Side chains at an antibody interface with GroES

A tryptophan in a loop, flanked by charged residues and glycines, is the most distinctive feature of this site on the bacterial co-chaperonin GroES. The binder is an antibody Fv. All structures and outcomes here are computed rather than measured, with each effect coming from a comparison of predicted interfaces.

Target sequence: MARPKKSKIRPVPGYILVKPEAQEKTTVSGIVLPDSHEDKPQQGTVISIGNAIYDDGKEILAPCKAGDTVIYREWGGKEYKENNVELLLLKFDDIMATIQD

Starting design: VH: QVQLVQSGAEVKKPGASVKVSCKASGYTFTDHHMHWVRQAPGQGLEWMGYISIGFGRTKYAQNFQDRVTMTRDTSISTAYMELSRLRSDDTAVYYCARLKDGNSTSGALDYWGQGTTVTVSS VL: DIVMSQSPSSLSASVGDRVTITCKSSQSLLYSGIGKNYLAWYQQKPGKSPKLLIYWASSLESGVPDRFSGSGSGTDFTLTISSLQPEDFATYYCQQSLSSLTFGQGTKLEIK

Here is the predicted structure of the unmutated complex.
């Protein structure tokens, strides 16, 4: 999808709205082939960004823009469902990287 | 005040399954991940995995991926951990533990249940 | 997985002693985006659940006495008890949370 889907949620300064990547399906009766190490960090698509925050007078901008794919910290974020779509509110500092086209 | 109350002690035979419950109170259940940590007699703490209460998403430690299932029922503020194909070395105390500050990134576990002793013996 | 190594495995001390316990990680726990280390310390008494003492390497959890302090960054961390009290005899664990969760093997602090 070239454009992020519109959402009623507008992040306040310092927050980013992300649609998390779908989680791999695993059941007790199903077999998931083991990897030799842990899964990849959390990833998702940026839906929208909040305005800059200020720390000791220094402006801190969102580290990404709408439409970016981001890698974010595993434990971060507020979980929210909007029209049965899973969304995540992350702080700027929860973003670890962007993935370029 | 935050409280995590776990189900009672279990005695199981090898090959069976056990399901431990953890009832949360004193906070918004969906705002915090729930982790499960076990401790064999005389041993240290071993992380088993977590469940995101809001979404029900899970991540399991590699040692447990093929045997553990973590679920929750938000209507009764209760998280569950089920361990299947039990072995004698699964004898341990099993703890639920809440992730500190659901929107925080510290990764610390600030409140723990009282523990559930699971004994696996022939 | 990030391996956490504690030392010593056990130690004996008297009430009033200054005690230090170290924890080493196989990878840096410093998240440069916020300048914080994903390291926590826990106290566990026999038959009891673990209790959080320190998070972000040096932040004291509410209700924990200020004789406990945490320091260190990157791969090397220290828990210090400045003046040991009778209630401090317990096992102490460090924990990383940068990637999944891993605990150190524990340090048992015994009365001399």
């Amino acid at each position: 999808m070239a454009r992020p889907k519109k959402s009623k949620i507008r992040p306040v300064p310092g927050y980013i709205l992300v649609k998390p990547e779908a989680q791999e399906k695993t059941t007790v009766s199903g077999i998931v082939l083991p990897d030799s190490h842990e899964d990849k960090p959390q990833q998702g698509t940026v839906i929208s960004i909040g305005n800059a925050i200020y720390d000791d007078g220094k402006e801190i901008l969102a580290p990404c823009k709408a439409g970016d794919t981001v890698i974010y910290r595993e434990w971060g974020g507020k979980e929210y469902k909007e029209n049965n779509v899973e969304l995540l509110l992350l702080k700027f500092d929860d973003i670890m990287a962007t993935i370029q086209d | 005040q935050v409280q995590l109350v776990q189900s009672g002690a279990e005695v199981k035979k090898p090959g069976a399954s056990v399901k431990v419950s953890c009832k949360a109170s004193g906070y918004t259940f969906t705002d915090h991940h729930m982790h499960w940590v076990r401790q064999a007699p005389g041993q240290g703490l071993e992380w088993m995995g977590y469940i995101s209460i809001g979404f029900g998403r899970t991540k399991y430690a590699q040692n447990f991926q093929d045997r553990v299932t973590m679920t929750r029922d938000t209507s009764i503020s209760t998280a569950y951990m089920e361990l299947s194909r039990l072995r004698s070395d699964d004898t341990a105390v099993y703890y639920c533990a809440r992730l500190k500050d659901g929107n925080s990134t510290s990764g610390a576990l600030d409140y723990w249940g009282q523990g559930t002793t699971v004994t696996v013996s022939s | 997985d990030i391996v956490m190594s504690q030392s010593p495995s056990s130690l004996s001390a008297s009430v009033g002693d200054r005690v230090t316990i170290t924890c080493k990680s196989s990878q840096s726990l410093l998240y440069s985006g916020i300048g914080k280390n994903y390291l926590a310390w826990y106290q566990q008494k026999p038959g009891k659940s673990p209790k959080l003492l320190i998070y972000w390497a040096s932040s004291l959890e509410s209700g924990v006495p200020d004789r406990f302090s945490g320091s260190g960054s990157g791969t090397d961390f220290t828990l210090t008890i400045s003046s040991l009290q009778p209630e401090d005899f317990a096992t102490y664990y460090c924990q990383q949370s940068l990637s999944s969760l891993t605990f150190g093997q524990g340090t048992k602090l015994e009365i001399k």

Antibody residues carry H: for the heavy chain or L: for the light chain, and target residues have no prefix. Numbering runs sequentially along each chain and follows no antibody scheme.

At the start, H:His35, H:Trp47, H:Tyr50 and H:Leu99 surround Trp75. On one side, CDR-H2 lays H:Phe55 against the strand from Glu79 to Lys81 and pairs H:Arg57 with Glu86. On the other, CDR-L1 meets Arg73, Asp93 and Met96. Each variant is built on and compared with the working design, the best one so far.

With asparagine in place of L:Ile34, predicted binding is stronger. Both side chains rest against Asp93 from CDR-L1, and a polar amide plausibly suits that carboxylate better than a hydrocarbon does. The effect may also be indirect: H:His33 gains contact with Trp75 and L:Tyr31 with Arg73, while hydrogen bonds to Lys78, Glu79 and Ile95 disappear. L:Asn34 is carried forward.

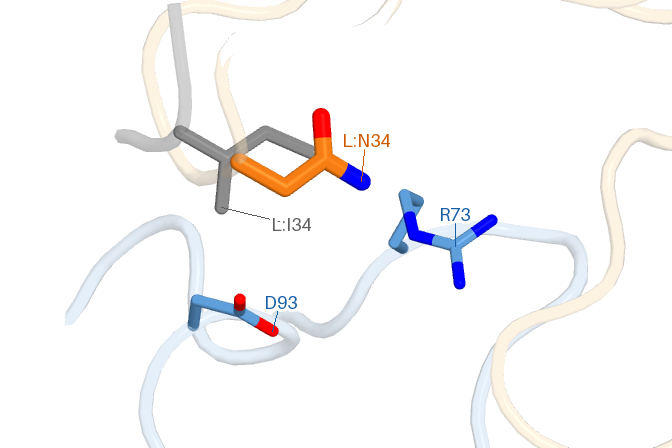
Asparagine in place of L:Ile34 near Arg73 and Asp93, with the old side chain gray, the new one orange and target residues blue. Throughout, dashed lines are the polar contacts of just the one model drawn; the discussion ignores those that don't recur across predictions.

Glycine in place of H:Thr105 leaves the ranking about the same. The threonine in CDR-H3 leans on Trp75, whereas glycine hydrogen-bonds through its backbone to Arg73 and to the main chain of Trp75. H:His33 also trades its Trp75 contact for a hydrogen bond to Glu79. Lost packing and new polar contacts may cancel, and the mutation is not kept.

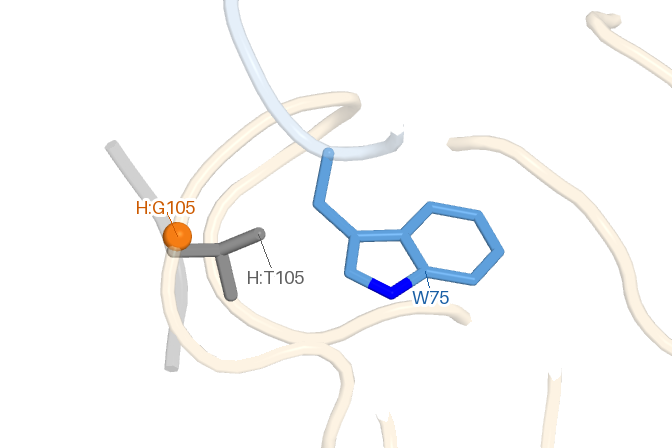
Glycine in place of H:Thr105, beside Trp75.

Glutamine in place of H:His33 ranks lower. Either residue at this CDR-H1 position touches Trp75, so the contacts do not explain the difference. A rigid ring may simply sit against the indole better than a flexible amide, and histidine stays.

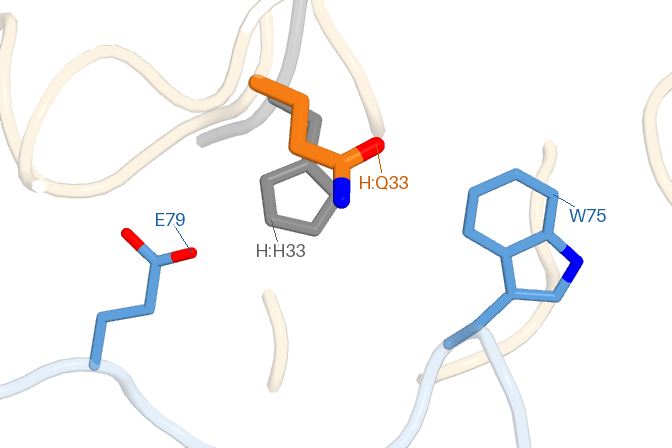
Glutamine in place of H:His33, with Trp75 and Glu79.

Histidine in place of H:Arg57 is computed to be unfavorable. The arginine lies along Pro20 and Gln23, hydrogen-bonds to the Glu21 backbone and forms a salt bridge with Glu86. Histidine manages only a hydrogen bond to Glu86, and neighboring H:Thr58 loses its backbone bond to Gln23. Arginine, which is retained, probably has the reach and charge to span this patch.

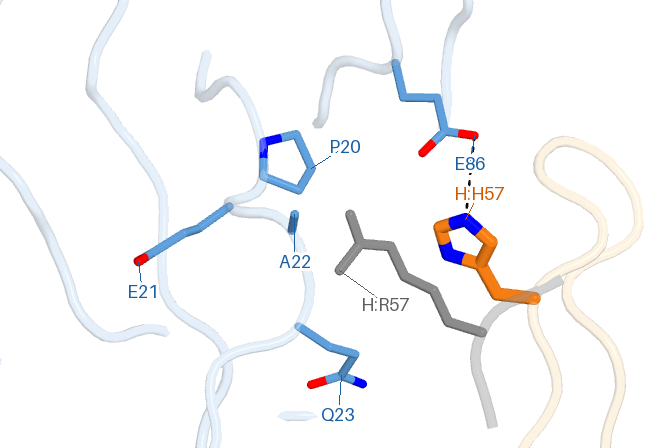
Histidine in place of H:Arg57, with Pro20, Glu21, Gln23 and Glu86.

Combining phenylalanine in place of H:Thr58 with arginine in place of L:Tyr31 makes predicted binding far weaker. H:Phe58 loses the bond to Gln23 and finds no lasting partner. L:Arg31 keeps the hydrogen bond to the Asp93 backbone and presses against that residue, but gives up the tyrosine's packing on Arg73 and Met96 and brings a positive charge close to Arg73. The salt bridge from H:Arg57 to Glu86 also goes. Repulsion is a plausible contributor, though the mutations cannot be judged separately, and both are dropped.

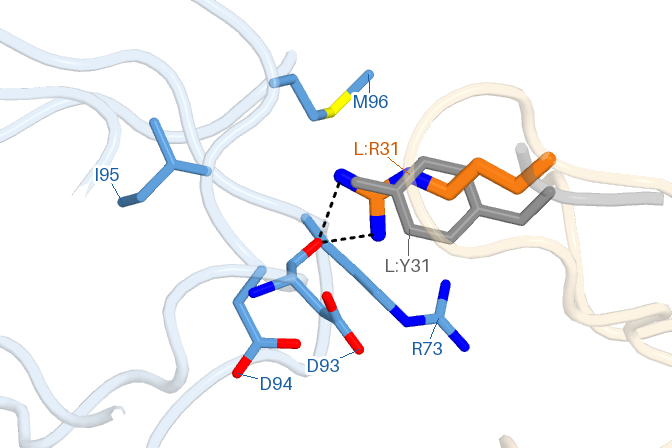
Arginine in place of L:Tyr31, with Arg73, Asp93 and Met96.

Asparagine in place of L:Gly33 has essentially no predicted effect. Glycine only grazes Asp93, while asparagine settles against it and hydrogen-bonds to the backbones of Asp93 and Ile95. Heavy-chain bonds to Lys78 and Glu79 return too. The added bonds may merely repay the cost of stripping water from polar groups, and the working design keeps glycine.

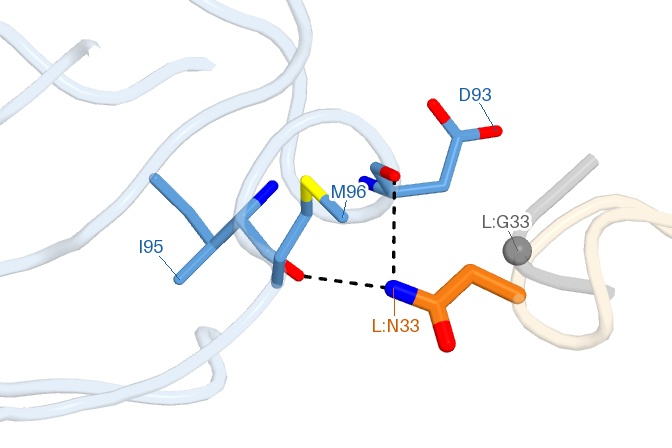
Asparagine in place of L:Gly33, near Asp93, Ile95 and Met96.

A variant with tyrosine in place of H:Arg57 and tryptophan in place of H:Ser104 ranks far lower. It has no reliable modelled placement, so its contacts cannot be described. It removes the charge that pairs with Glu86 and puts a bulky ring where a small CDR-H3 serine meets Lys91. Either could be costly, and neither is kept.

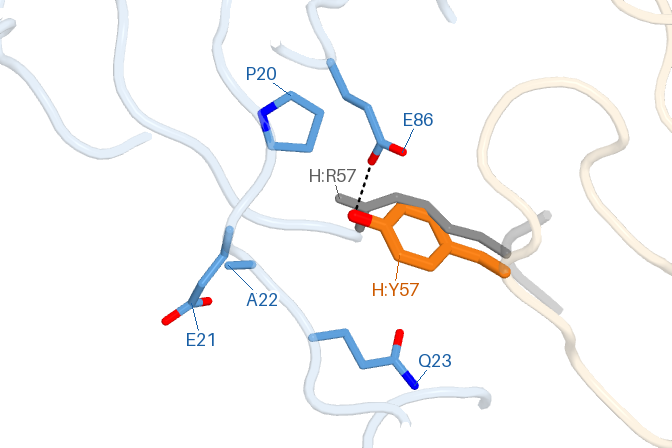
Tyrosine in place of H:Arg57, with Pro20, Glu21, Gln23 and Glu86.

For arginine in place of H:Phe55 together with glutamate in place of H:Gly102, the predicted effect is strongly negative. How this variant sits on the target is uncertain. The phenylalanine normally covers Glu79, Tyr80, Lys81 and Glu86, while the glycine has no persistent contact but may help CDR-H3 take its shape. Lost ring packing, a disturbed loop or both could be responsible, and the pair is discarded.

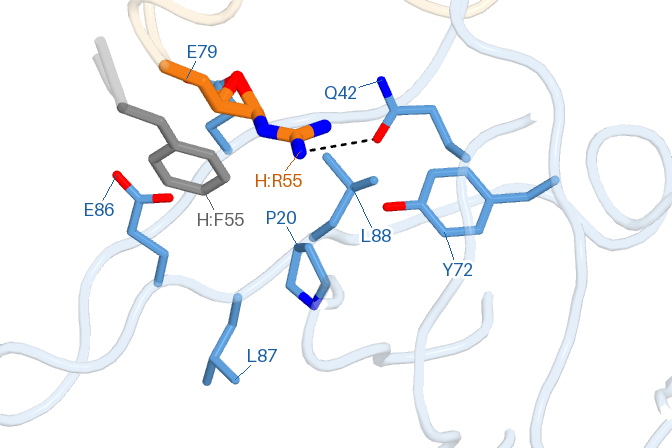
Arginine in place of H:Phe55, with Pro20, Glu79, Glu86 and Leu88.

Isoleucine in place of H:Arg57 with tyrosine in place of L:Ser100 is computed to be very unfavorable. No trustworthy arrangement of the complex emerges. Isoleucine cannot form the arginine's salt bridge, and tyrosine might crowd the spot where the CDR-L3 backbone bonds to Glu74. Their shares are unknown, and the working design stands.

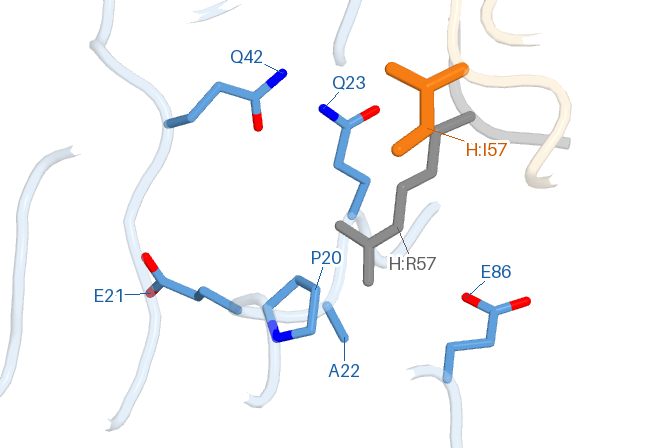
Isoleucine in place of H:Arg57, with Pro20, Gln23, Gln42 and Glu86.

Leucine in place of H:Gly54 ranks higher. Glycine hardly reaches Glu79 and Lys81, but leucine lies against both and against Tyr80, extending the surface covered by H:Phe55. Charged side chains have hydrocarbon stems, which probably explains why a nonpolar residue suits this strand. Nearby, H:His33 exchanges its Trp75 contact for a hydrogen bond to Glu79. H:Leu54 joins the working design.

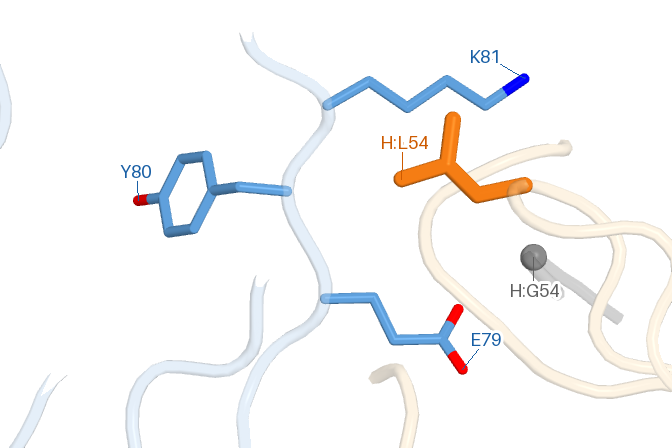
Leucine in place of H:Gly54, beside Glu79, Tyr80 and Lys81.

With histidine in place of L:Tyr31, predicted binding is weaker. The smaller ring still meets Arg73 but loses Met96 and the hydrogen bond to the Asp93 backbone. New contacts from H:Asn103 to Lys91 and H:Ser104 to Asp94 apparently do not compensate. Tyrosine seems to have the length to bridge this patch, and it remains.

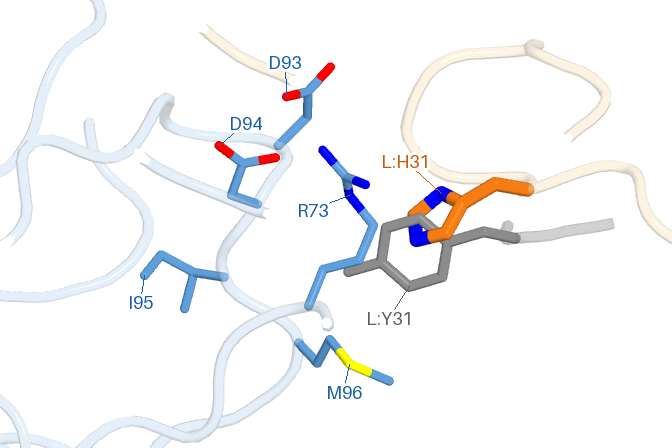
Histidine in place of L:Tyr31, with Arg73, Asp93 and Met96.

Aspartate in place of H:Phe55 plus arginine in place of L:Tyr38 ranks much lower. The modelled complex is too uncertain to supply new contacts. Judging from the old ones, aspartate would replace ring packing with a negative charge near Glu79 and Glu86. Arginine would put a positive charge by Arg73, which the CDR-L1 tyrosine both touches and hydrogen-bonds. Repulsion is possible at either site, and neither mutation is adopted.

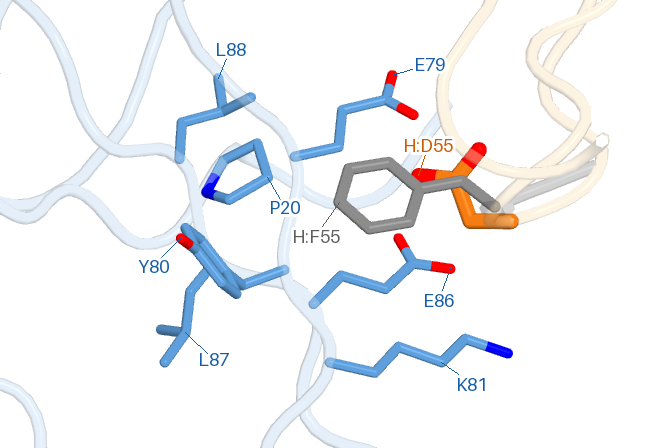
Aspartate in place of H:Phe55, laid onto the earlier design's pose, with Glu79, Tyr80, Lys81 and Glu86.

Threonine in place of H:Asn103 together with glycine in place of H:Thr105 has a positive predicted effect. Like the asparagine, H:Thr103 rests on Glu79, but its hydrogen bonds go to the backbones of Gly77 and Glu79. H:Gly105 preserves the main-chain bond to Trp75 that the threonine makes in this background, and H:His33 and H:Leu99 regain contact with Trp75. CDR-H3 may now follow the target's backbone more closely. The glycine alone was neutral in an earlier working design and H:Thr103 is not tested alone, so credit goes to the pair, and both are carried forward.

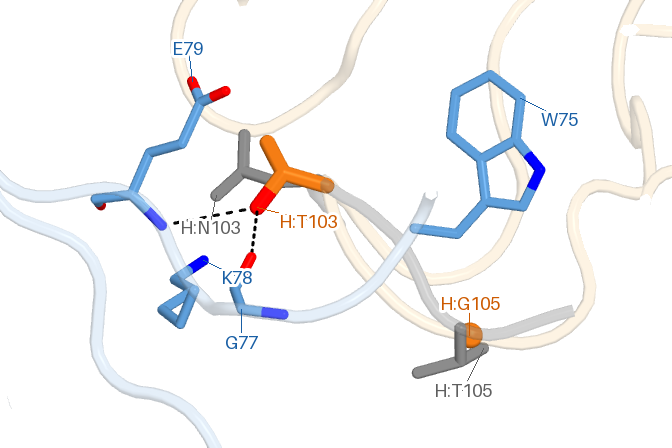
Threonine in place of H:Asn103 and glycine in place of H:Thr105, with Trp75, Gly77, Lys78 and Glu79.

With tyrosine in place of H:Asp31 and lysine in place of L:Gly33, predicted binding is about unchanged. The CDR-H1 aspartate by now only brushes Lys78, and tyrosine makes no consistent contact. The lysine lies against Asp93, and H:Phe55 picks up Leu88. Both mutated positions look peripheral, although opposing effects could be hidden. The pair is set aside.

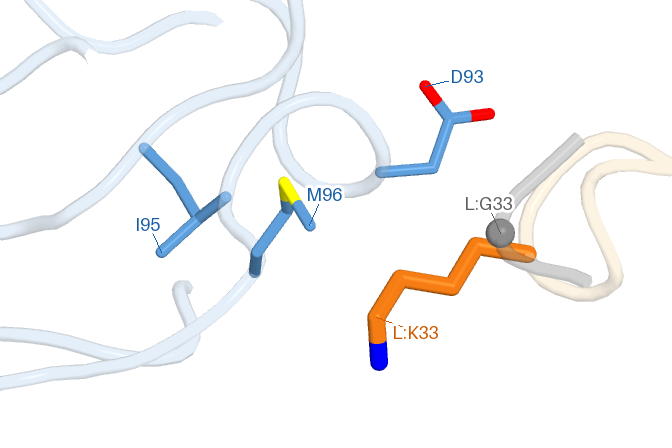
Lysine in place of L:Gly33, near Asp93, Ile95 and Met96.

Valine in place of H:His35 is computed to be roughly neutral. The shorter CDR-H1 side chain loses touch with Trp75, while H:Tyr50 gains a hydrogen bond to Glu74. That bond may offset the loss, or the tryptophan's other neighbors may suffice. The working design keeps histidine.

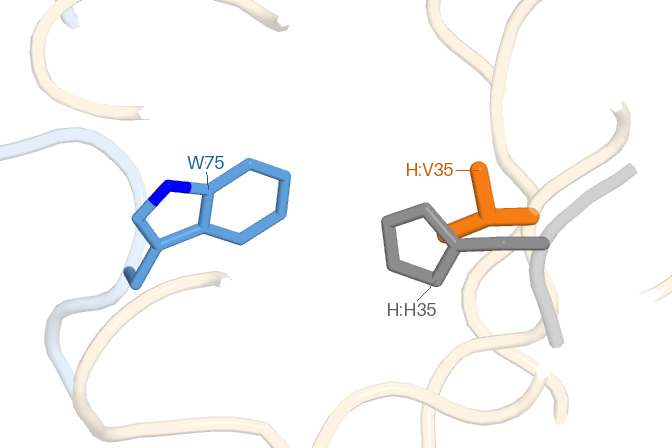
Valine in place of H:His35, beside Trp75.

Phenylalanine in place of H:Leu99 with threonine in place of H:Gly105 ranks about level. Phenylalanine contacts Trp75 as leucine does, but the backbone bonds to Trp75 from H:Gly105 and L:Ser97 are lost, as is the contact of H:Ser104 with Gly76. The larger ring and a new hydrogen bond from H:Tyr50 to Trp75 may make up the difference. Neither mutation is retained.

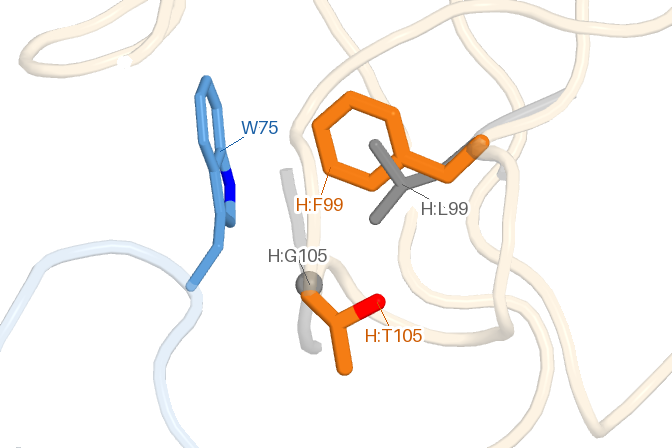
Phenylalanine in place of H:Leu99 and threonine in place of H:Gly105, beside Trp75.

For leucine in place of H:Phe55, the predicted effect is negative. Leucine still reaches Glu79 and Glu86 but not Tyr80 or Lys81, and H:Leu54 loses Lys81 as well. Being nonpolar seems insufficient here without the breadth of the ring, so phenylalanine stays.

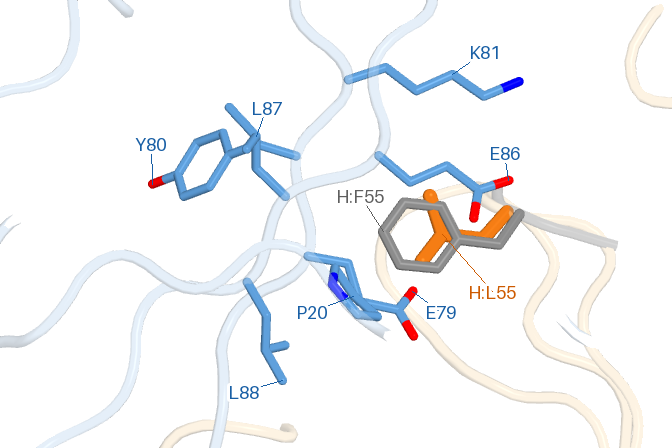
Leucine in place of H:Phe55, with Glu79, Tyr80, Lys81 and Glu86.

The best design overall carries L:Asn34, H:Leu54, H:Thr103 and H:Gly105. It ranks far higher than the start, and its interface is predicted with confidence.

Final design: VH: QVQLVQSGAEVKKPGASVKVSCKASGYTFTDHHMHWVRQAPGQGLEWMGYISILFGRTKYAQNFQDRVTMTRDTSISTAYMELSRLRSDDTAVYYCARLKDGTSGSGALDYWGQGTTVTVSS VL: DIVMSQSPSSLSASVGDRVTITCKSSQSLLYSGNGKNYLAWYQQKPGKSPKLLIYWASSLESGVPDRFSGSGSGTDFTLTISSLQPEDFATYYCQQSLSSLTFGQGTKLEIK

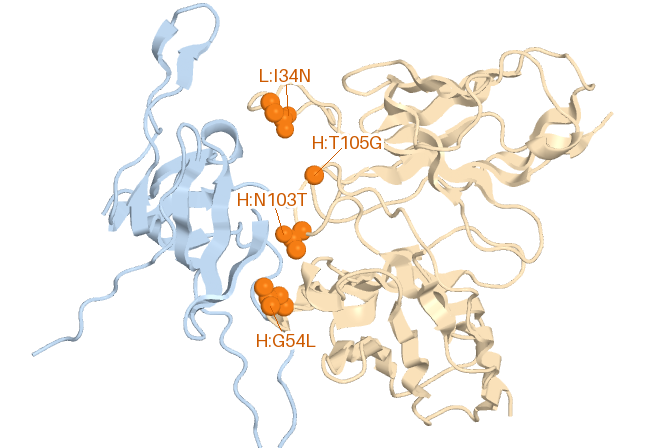
The whole final complex, with the target pale blue, the binder pale orange and side chains that differ from the start as orange spheres.

The predictions favor a binder that encloses Trp75 and holds the surface on both sides. Around the tryptophan, they prefer histidine to glutamine at H:33 and tolerate valine at H:35. Threonine at H:103 paired with glycine at H:105 suits the target backbone from Trp75 to Glu79. Along the strand from Glu79 to Lys81, they favor nonpolar cover, with leucine at H:54 and a broad aromatic ring at H:55, followed by a long, positive arginine at H:57 to link Glu86 with the loop around Glu21. On the light-chain side, they favor tyrosine at L:31, spanning Arg73, Asp93 and Met96, and polar asparagine over isoleucine at L:34.

Extra contacts from L:33 bring no evident predicted gain. The things to avoid are smaller side chains at H:55, H:57 and L:31 and, on the less certain evidence of paired mutations, positive charge beside Arg73 or negative charge beside Glu79 and Glu86.